# Fitting an antibody to a charged helical surface

How can an antibody grip helices on which charged and polar side chains surround small nonpolar patches? It must cover those patches while finding partners for the polar groups it takes out of water. The target here is Cullin-associated NEDD8-dissociated protein 1 from flowering plants (Mesangiospermae), and the binder is an antibody Fv.

Target: MSLPDHYDVKMPCHLILSKLADKCPSAVLAVLDSLVDPLQKTINFKPKQDAVKQEVDRNEDMIRSALRAIASLNRISGGDCSHKFKNLMTEISRSPALSEKYYSIRNE

Starting design: VH: QVQLVQSGAEVRKPGASVTVSCKTSGYTFTNDDFVWVRQAPGQGLEWMGVIELNYDAAYFAQKFKGRVTLTRDTSTSTVFMELSSLRSDDTAIYYCARYDIYDPETGEFVYEMFWGQGTLVTVSS VL: DIVMTQSPLSLPVTPGEAASISCRSSQSVLDFGDFNLLDWYLQKPGQSPQLLIYLADNLATGVPHRFSGSGSGTEFTLKISRVEAEDVGVYYCMQSIGLGTFGQGTKVEIK

Structure prediction before any mutation:
């Protein structure tokens, strides 16, 4: 699977999800578990070691896009959320790099 | 199945440096955070630092800043912890650890943590 | 500089009875909304540590259900509903806001 395929599909989906969390929280929470796996895979995607700057920057944008969606999900779920979502939040909390990005987004 | 295998015991004199390696087998690096923890004889656990391979970044407890370097060799699935300017109170068992939150075979999140076997570093004159 | 304080530091127990270990942090470990960034580890004699509980009250994979965690903010408890011989060892709480910090440990032993 190529890097551009992920960008062209996932970033618009993250934006829509962020907006839907704000407008339709009950509907989004009803499918929360199904949203976790794609988001987890996205924040862990690594560009190839020989990736050029443009590819690295686009991957950075993709991770931030996913984290914005995750932050929206966290806002509407509170601390009383599914086991899958709690595990995703645990992964983020254990990564200083992801935590810094998450805090930056939450404070926007 | 993830296994973390650490390098063998080391003896050093004060003022020297030591490097402990931690090799992952049975899994690709899918969760790229490696935590280092030490335990002096008869004492509790002490968190030292973490290296995040996805971001080429390392973070350290304040006590160890300036003396600890964390590096990696992705071609061999190995991370390294170097402690410099050794003192006798650096004598400890050094552990590496990482965790898997996602099981790719089942598609389920599990929270499972993997520890190396520990490496005794002895600092004596 | 978060300080984690455990009590008791030594806990002799009778097999089959309940055990309880307390952990207090010098600052709240609530973050990311309502998540308590507090873990519990067990180190059995002669072994590497193992994770028991994460986010204060979630059992790690393969951990028996006789273990449970509770608490929020600055005060946390690990409970073992019926202690078994294999539960002996030193129990540590750890906060993970930013970087990690362990408590001093609680030695659980059969009397």
């Amino acid at each position: 699977m190529s890097l551009p395929d992920h960008y062209d599909v996932k970033m618009p989906c993250h934006l829509i999800l962020s907006k839907l969390a704000d407008k339709c929280p009950s509907a989004v929470l009803a499918v929360l578990d199904s949203l976790v796996d794609p988001l987890q895979k996205t924040i862990n995607f690594k560009p190839k070691q020989d990736a050029v700057k443009q590819e690295v920057d686009r991957n950075e944008d993709m991770i931030r896009s996913a984290l914005r969606a995750i932050a929206s999900l966290n806002r509407i779920s509170g601390g009383d959320c599914s086991h899958k979502f709690k595990n995703l939040m645990t992964e983020i909390s254990r990564s200083p790099a992801l935590s810094e990005k998450y805090y930056s987004i939450r404070n926007e | 199945q993830v296994q973390l295998v650490q390098s063998g015991a080391e003896v050093r004199k004060p003022g020297a440096s030591v490097t402990v390696s931690c090799k992952t087998s049975g899994y690709t690096f899918t969760n790229d955070d490696f935590v280092w923890v030490r335990q002096a004889p008869g004492q509790g656990l002490e968190w030292m630092g973490v290296i995040e391979l996805n971001y080429d970044a390392a973070y350290f407890a304040q006590k160890f800043k300036g003396r600890v370097t964390l590096t990696r060799d992705t071609s061999t699935s190995t991370v390294f912890m170097e402690l410099s300017s050794l003192r006798s109170d650096d004598t400890a068992i050094y552990y590496c650890a990482r965790y898997d939150i996602y099981d790719p075979e089942t598609g389920e999140f599990v929270y499972e943590m993997f520890w190396g076997q520990g490496t005794l570093v002895t600092v004596s004159s | 500089d978060i300080v984690m304080t455990q009590s008791p530091l030594s806990l002799p127990v009778t097999p089959g009875e309940a055990a309880s270990i307390s952990c207090r942090s010098s600052q709240s470990v609530l973050d990311f909304g309502d998540f308590n960034l507090l873990d519990w580890y067990l180190q059995k004699p002669g072994q590497s540590p193992q994770l028991l509980i994460y986010l204060a009250d979630n059992l790690a994979t393969g951990v028996p259900h006789r273990f449970s965690g509770s608490g929020s903010g600055t005060e946390f408890t690990l409970k073992i509903s019926r202690v078994e011989a294999e539960d002996v060892g030193v129990y540590y709480c750890m906060q993970s806001i930013g970087l990690g910090t362990f408590g001093q440990g609680t030695k659980v032993e059969i009397k």

All structures and outcomes come from computation, not experiment. Binder residues are labelled heavy or light and numbered sequentially along each chain.

## 1. Light Asp31Glu

Q: In CDR-L1, light Asp31 forms a salt bridge with target Arg106, and touches and hydrogen-bonds to target Tyr103. What does a longer acid do?

A: The modelled interaction gets weaker. The variant cannot be placed reliably, but the extra methylene may be hard to accommodate.

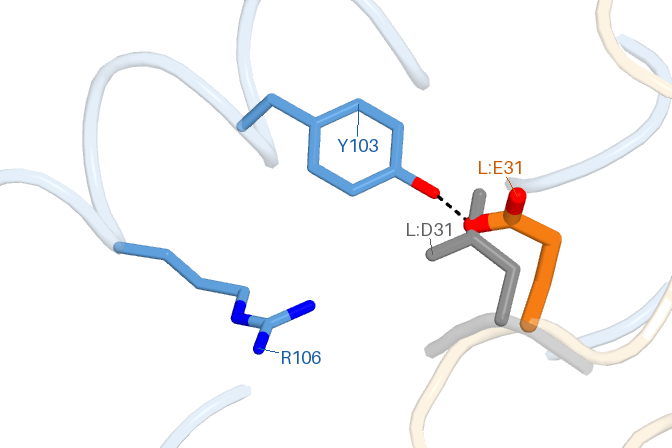
Light Asp31Glu near target Tyr103 and Arg106, with the old side chain gray, the new one orange and target residues blue. The close-ups each come from a single predicted structure, whose polar contacts are dashed; the text goes by what most predictions agree on, which may be fewer bonds.

## 2. Heavy Tyr99Gln

Q: Heavy Tyr99 in CDR-H3 rests against target Arg94. What happens with glutamine?

A: The predicted effect is neutral, and tyrosine stays. Glutamine only grazes that arginine, suggesting that the ring's contact contributes little.

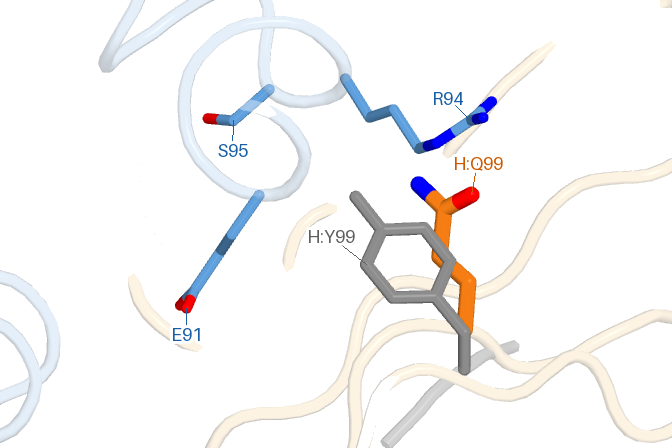
Heavy Tyr99Gln with target Glu91, Arg94 and Ser95.

## 3. Light Asp34Glu

Q: Light Asp34 in CDR-L1 touches target Gly79. Does glutamate's extra reach matter?

A: The modelled interface holds steady, and the substitution is dropped. Glutamate meets the same glycine and finds no charged partner.

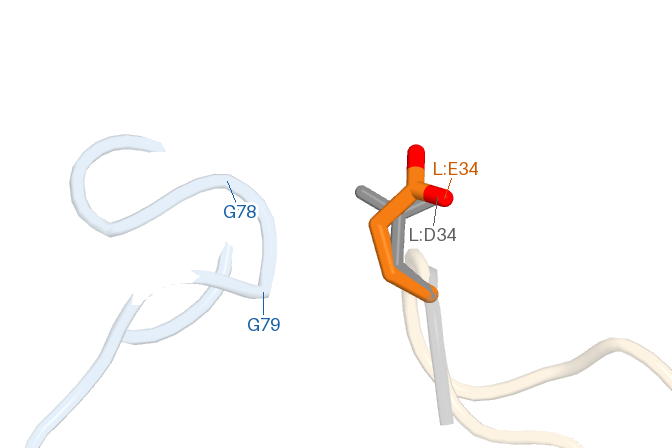
Light Asp34Glu beside target Gly78 and Gly79.

## 4. Heavy Phe109Trp

Q: Heavy Phe109 in CDR-H3 covers target Val36, Gln40, Lys84 and Asn87. How does a larger ring fare?

A: Expected affinity is about the same, so phenylalanine remains. Tryptophan keeps those contacts and adds target Asp37, apparently without net benefit.

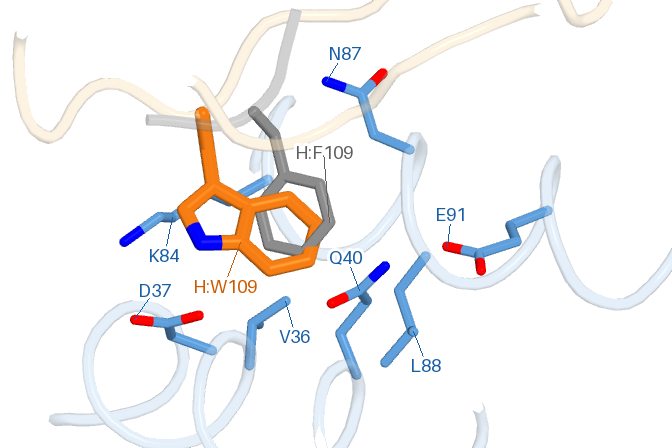
Heavy Phe109Trp among target Val36, Asp37, Gln40, Lys84 and Asn87.

## 5. Heavy Tyr55Gly

Q: Heavy Tyr55 in CDR-H2 lies against target Ala97 and Leu98. What if its side chain goes?

A: The modelled interface deteriorates. No dependable arrangement emerges, though glycine presumably leaves this nonpolar patch uncovered and may loosen the loop.

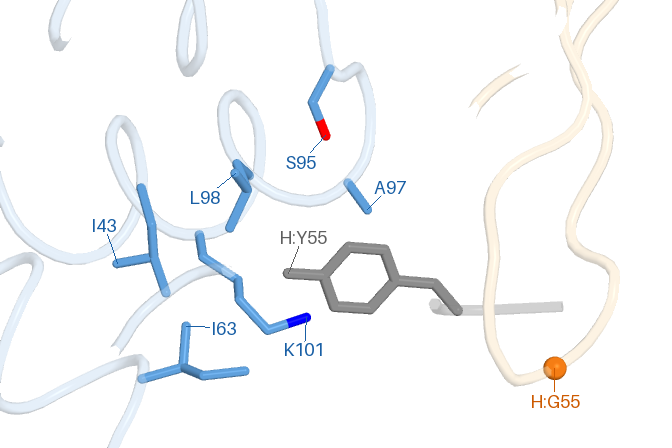
Heavy Tyr55Gly laid onto the earlier design's pose, near target Ile43, Ala97 and Leu98.

## 6. Heavy Tyr102Arg

Q: Heavy Tyr102 in CDR-H3 contacts target Gln40. What comes of trading its ring for a positive charge?

A: The modelled interaction gets stronger, and this variant becomes the current lead. Arginine keeps the contact and forms a salt bridge with target Glu91. That pairing probably outweighs losses elsewhere, including a hydrogen bond from the light Phe32 backbone to target Asn74.

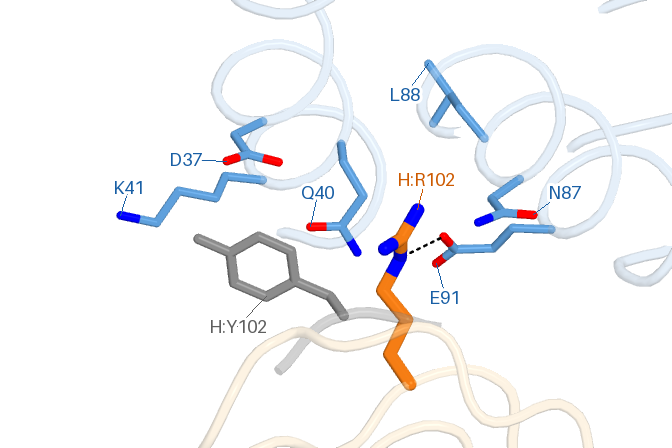
Heavy Tyr102Arg with target Gln40 and Glu91.

## 7. Heavy Tyr55Asn

Q: In the current lead, heavy Tyr55 covers target Ala97 and Leu98 and hydrogen-bonds to the target Ile43 backbone. How does a small amide compare?

A: It is expected to reduce affinity. Its placement is uncertain, but asparagine is probably too short to do both jobs.

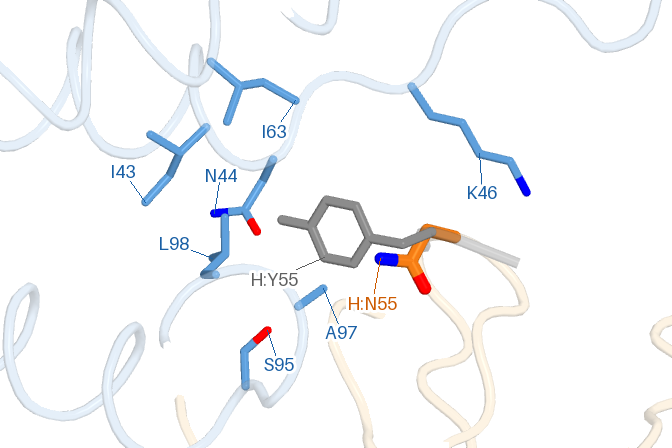
Heavy Tyr55Asn near target Ile43, Asn44, Ala97 and Leu98.

## 8. Heavy Tyr55Ser

Q: Serine has a hydroxyl, like tyrosine. What happens when it replaces heavy Tyr55 beside target Ile43, Ala97 and Leu98?

A: The predicted effect is strongly negative, with no reliable geometry. Together, the substitutions here suggest that the ring supplies both nonpolar surface and reach.

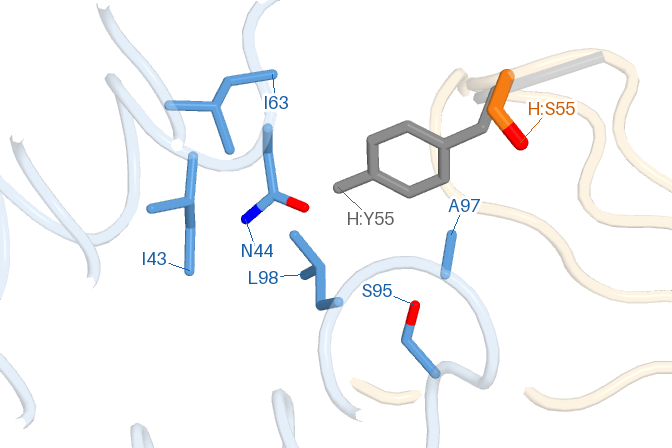
Heavy Tyr55Ser with target Ile43, Ala97 and Leu98.

## 9. Heavy Asn54Trp

Q: Heavy Asn54 in CDR-H2 only brushes target Asn44 and Lys46. What does a bulky aromatic bring?

A: The modelled interaction weakens. Tryptophan lies against target Asn44 and Phe45 and makes backbone-involving hydrogen bonds with target Asn44 and Lys46. However, heavy Leu53 loses its backbone hydrogen bond to that lysine, and heavy Tyr59 leaves target Ala97. Disturbing these neighbours may cost more than the ring earns.

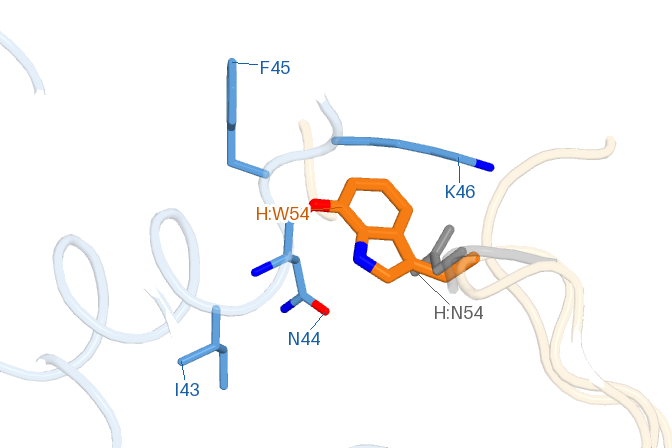
Heavy Asn54Trp beside target Asn44, Phe45 and Lys46.

## 10. Heavy Tyr111Phe

Q: Heavy Tyr111 in CDR-H3 leans on target Arg94 and hydrogen-bonds to it. Does removing the hydroxyl matter?

A: Predicted affinity hardly moves, and tyrosine is retained. Phenylalanine touches target Thr90 and Arg94 without the hydrogen bond, which seems dispensable or offset by other shifts.

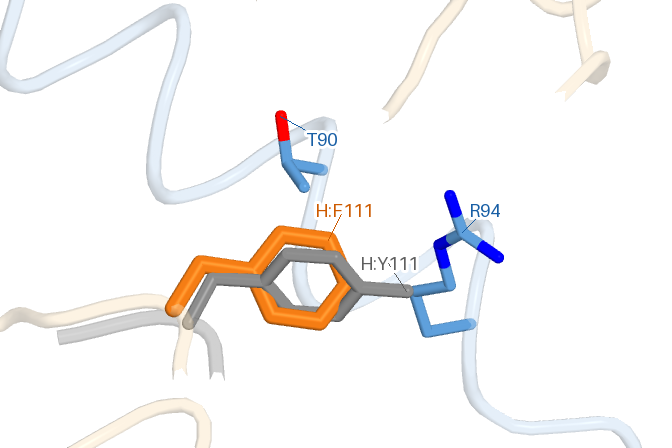
Heavy Tyr111Phe with target Thr90 and Arg94.

## 11. Light Leu37Phe

Q: Light Leu37 in CDR-L1 sits against target Ser93. How does phenylalanine suit this spot?

A: The modelled interface deteriorates sharply. The new contacts cannot be established, but a rigid ring may not fit so close to the helix.

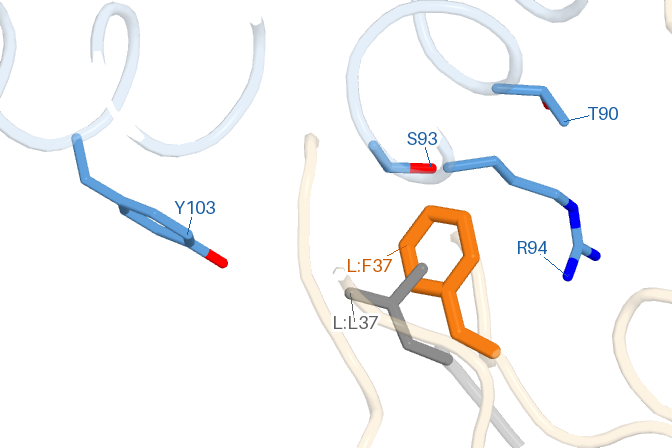
Light Leu37Phe near target Thr90, Ser93, Arg94 and Tyr103.

## 12. Heavy Tyr59Leu

Q: Heavy Tyr59 in CDR-H2 covers target Pro96 and Ala97 and hydrogen-bonds to target Glu100. What follows from an aliphatic replacement?

A: The predicted effect is negative, and the geometry is unresolved. Leucine lacks both the hydroxyl and a flat face to lay against proline; either could matter.

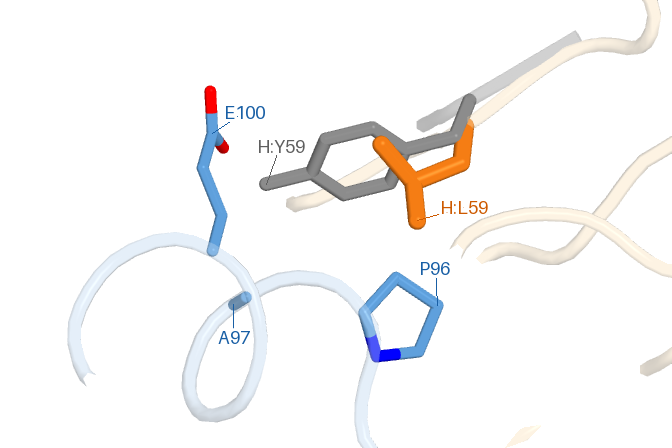
Heavy Tyr59Leu laid onto the earlier design's pose, beside target Pro96, Ala97 and Glu100.

## 13. Heavy Glu52Asp

Q: Heavy Glu52 in CDR-H2 runs along target Ser95, Pro96 and Ala97, hydrogen-bonding to the serine and the alanine backbone. What does shortening it do?

A: This is expected to reduce affinity. Aspartate still bonds to the serine and touches the alanine, but loses the backbone bond and proline contact. Reach seems to matter, since the charge is unchanged.

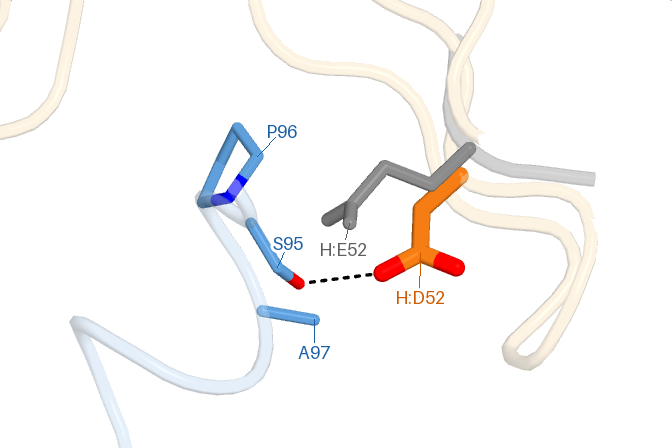
Heavy Glu52Asp with target Ser95, Pro96 and Ala97.

## 14. Light Phe35Val

Q: Light Phe35 in CDR-L1 contacts target Lys86, Met89 and Thr90. How does a small branched residue fare?

A: The modelled interface improves, and valine joins heavy Arg102 in the current lead. It only skims target Thr90 and Ser93, so contacts do not explain the gain. Relief of crowding is one possibility.

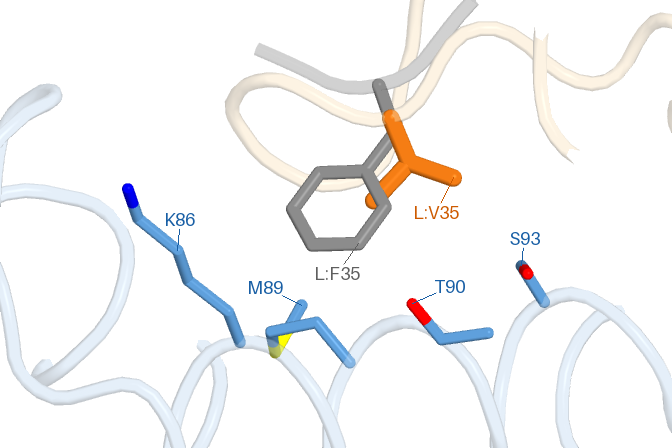
Light Phe35Val near target Lys86, Met89, Thr90 and Ser93.

## 15. Heavy Leu53Ile

Q: Heavy Leu53 in CDR-H2 makes glancing contact with target Lys46. Does moving its branch point change anything?

A: The predicted effect is neutral, and leucine stays. Isoleucine makes no persistent target contact, suggesting a peripheral side chain.

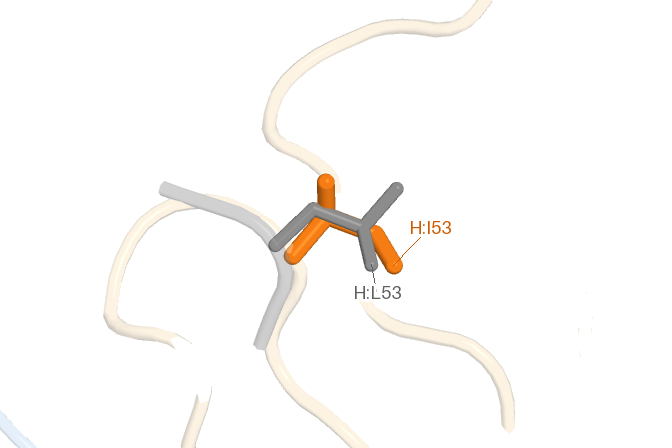
Heavy Leu53Ile, with no target residue near enough to draw.

## 16. Light Asp31Gly

Q: Light Asp31 still hydrogen-bonds to target Tyr103 and pairs with target Arg106. What happens without its side chain?

A: The substitution is expected to enhance affinity and enters the current lead. Glycine scarcely reaches target Ser93, but the backbones of light Phe32 and light Gly98 gain hydrogen bonds to that residue. Less bulk may let the loops settle against the helix, which also fits glutamate's poorer showing.

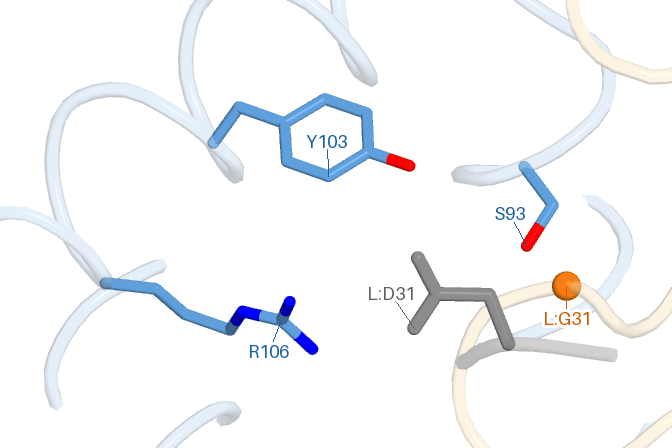
Light Asp31Gly with target Ser93, Tyr103 and Arg106.

## 17. Heavy Asn54Lys

Q: Heavy Asn54 now hydrogen-bonds to the target Asn44 backbone. What does a long, positive side chain do?

A: The modelled interaction is essentially unchanged, so asparagine remains. Lysine touches and hydrogen-bonds to the same target residue, apparently an even trade.

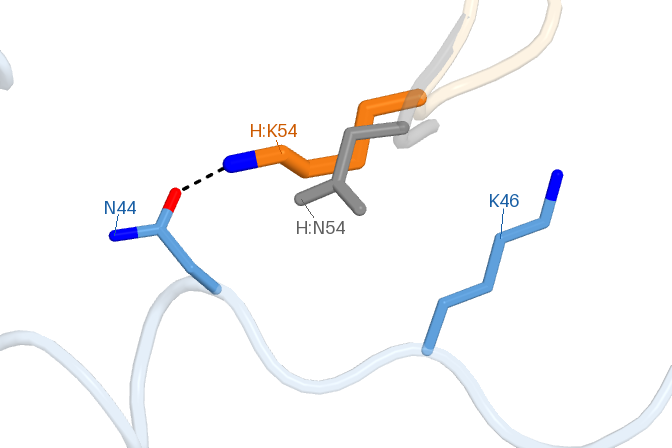
Heavy Asn54Lys beside target Asn44 and Lys46.

## What this target wants

The best design carries heavy Tyr102Arg and light Asp31Gly/Phe35Val. Its modelled interaction is far stronger than the starting design's, although the interface is predicted with only moderate confidence.

Final design: VH: QVQLVQSGAEVRKPGASVTVSCKTSGYTFTNDDFVWVRQAPGQGLEWMGVIELNYDAAYFAQKFKGRVTLTRDTSTSTVFMELSSLRSDDTAIYYCARYDIRDPETGEFVYEMFWGQGTLVTVSS VL: DIVMTQSPLSLPVTPGEAASISCRSSQSVLGFGDVNLLDWYLQKPGQSPQLLIYLADNLATGVPHRFSGSGSGTEFTLKISRVEAEDVGVYYCMQSIGLGTFGQGTKVEIK

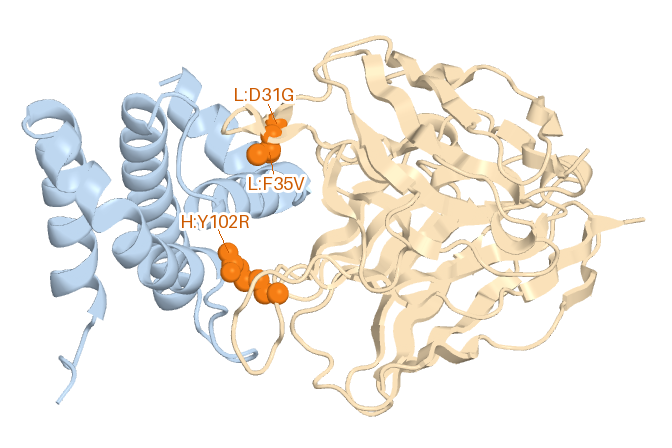
The final complex, with the target pale blue, the binder pale orange and side chains that differ from the start as orange spheres.

On the heavy chain, the predictions favor arginine at 102 to pair with target Glu91, glutamate at 52 to reach the target Ala97 backbone, and tyrosines at 55 and 59 over target Pro96 to Leu98. They disfavor smaller residues at 52, 55 and 59, and tryptophan at 54.

On the light chain, they favor glycine at 31, valine at 35 and leucine at 37, with backbone hydrogen bonds to target Ser93. Light Phe32, nestled among target Met89, Ile92, Tyr102 and Tyr103, and light Asp39, paired with target Arg94, look like anchors but remain untested. Overall, the predictions favor preserving reach and aromatic cover in CDR-H2 while avoiding extra bulk at light 31, 35 and 37.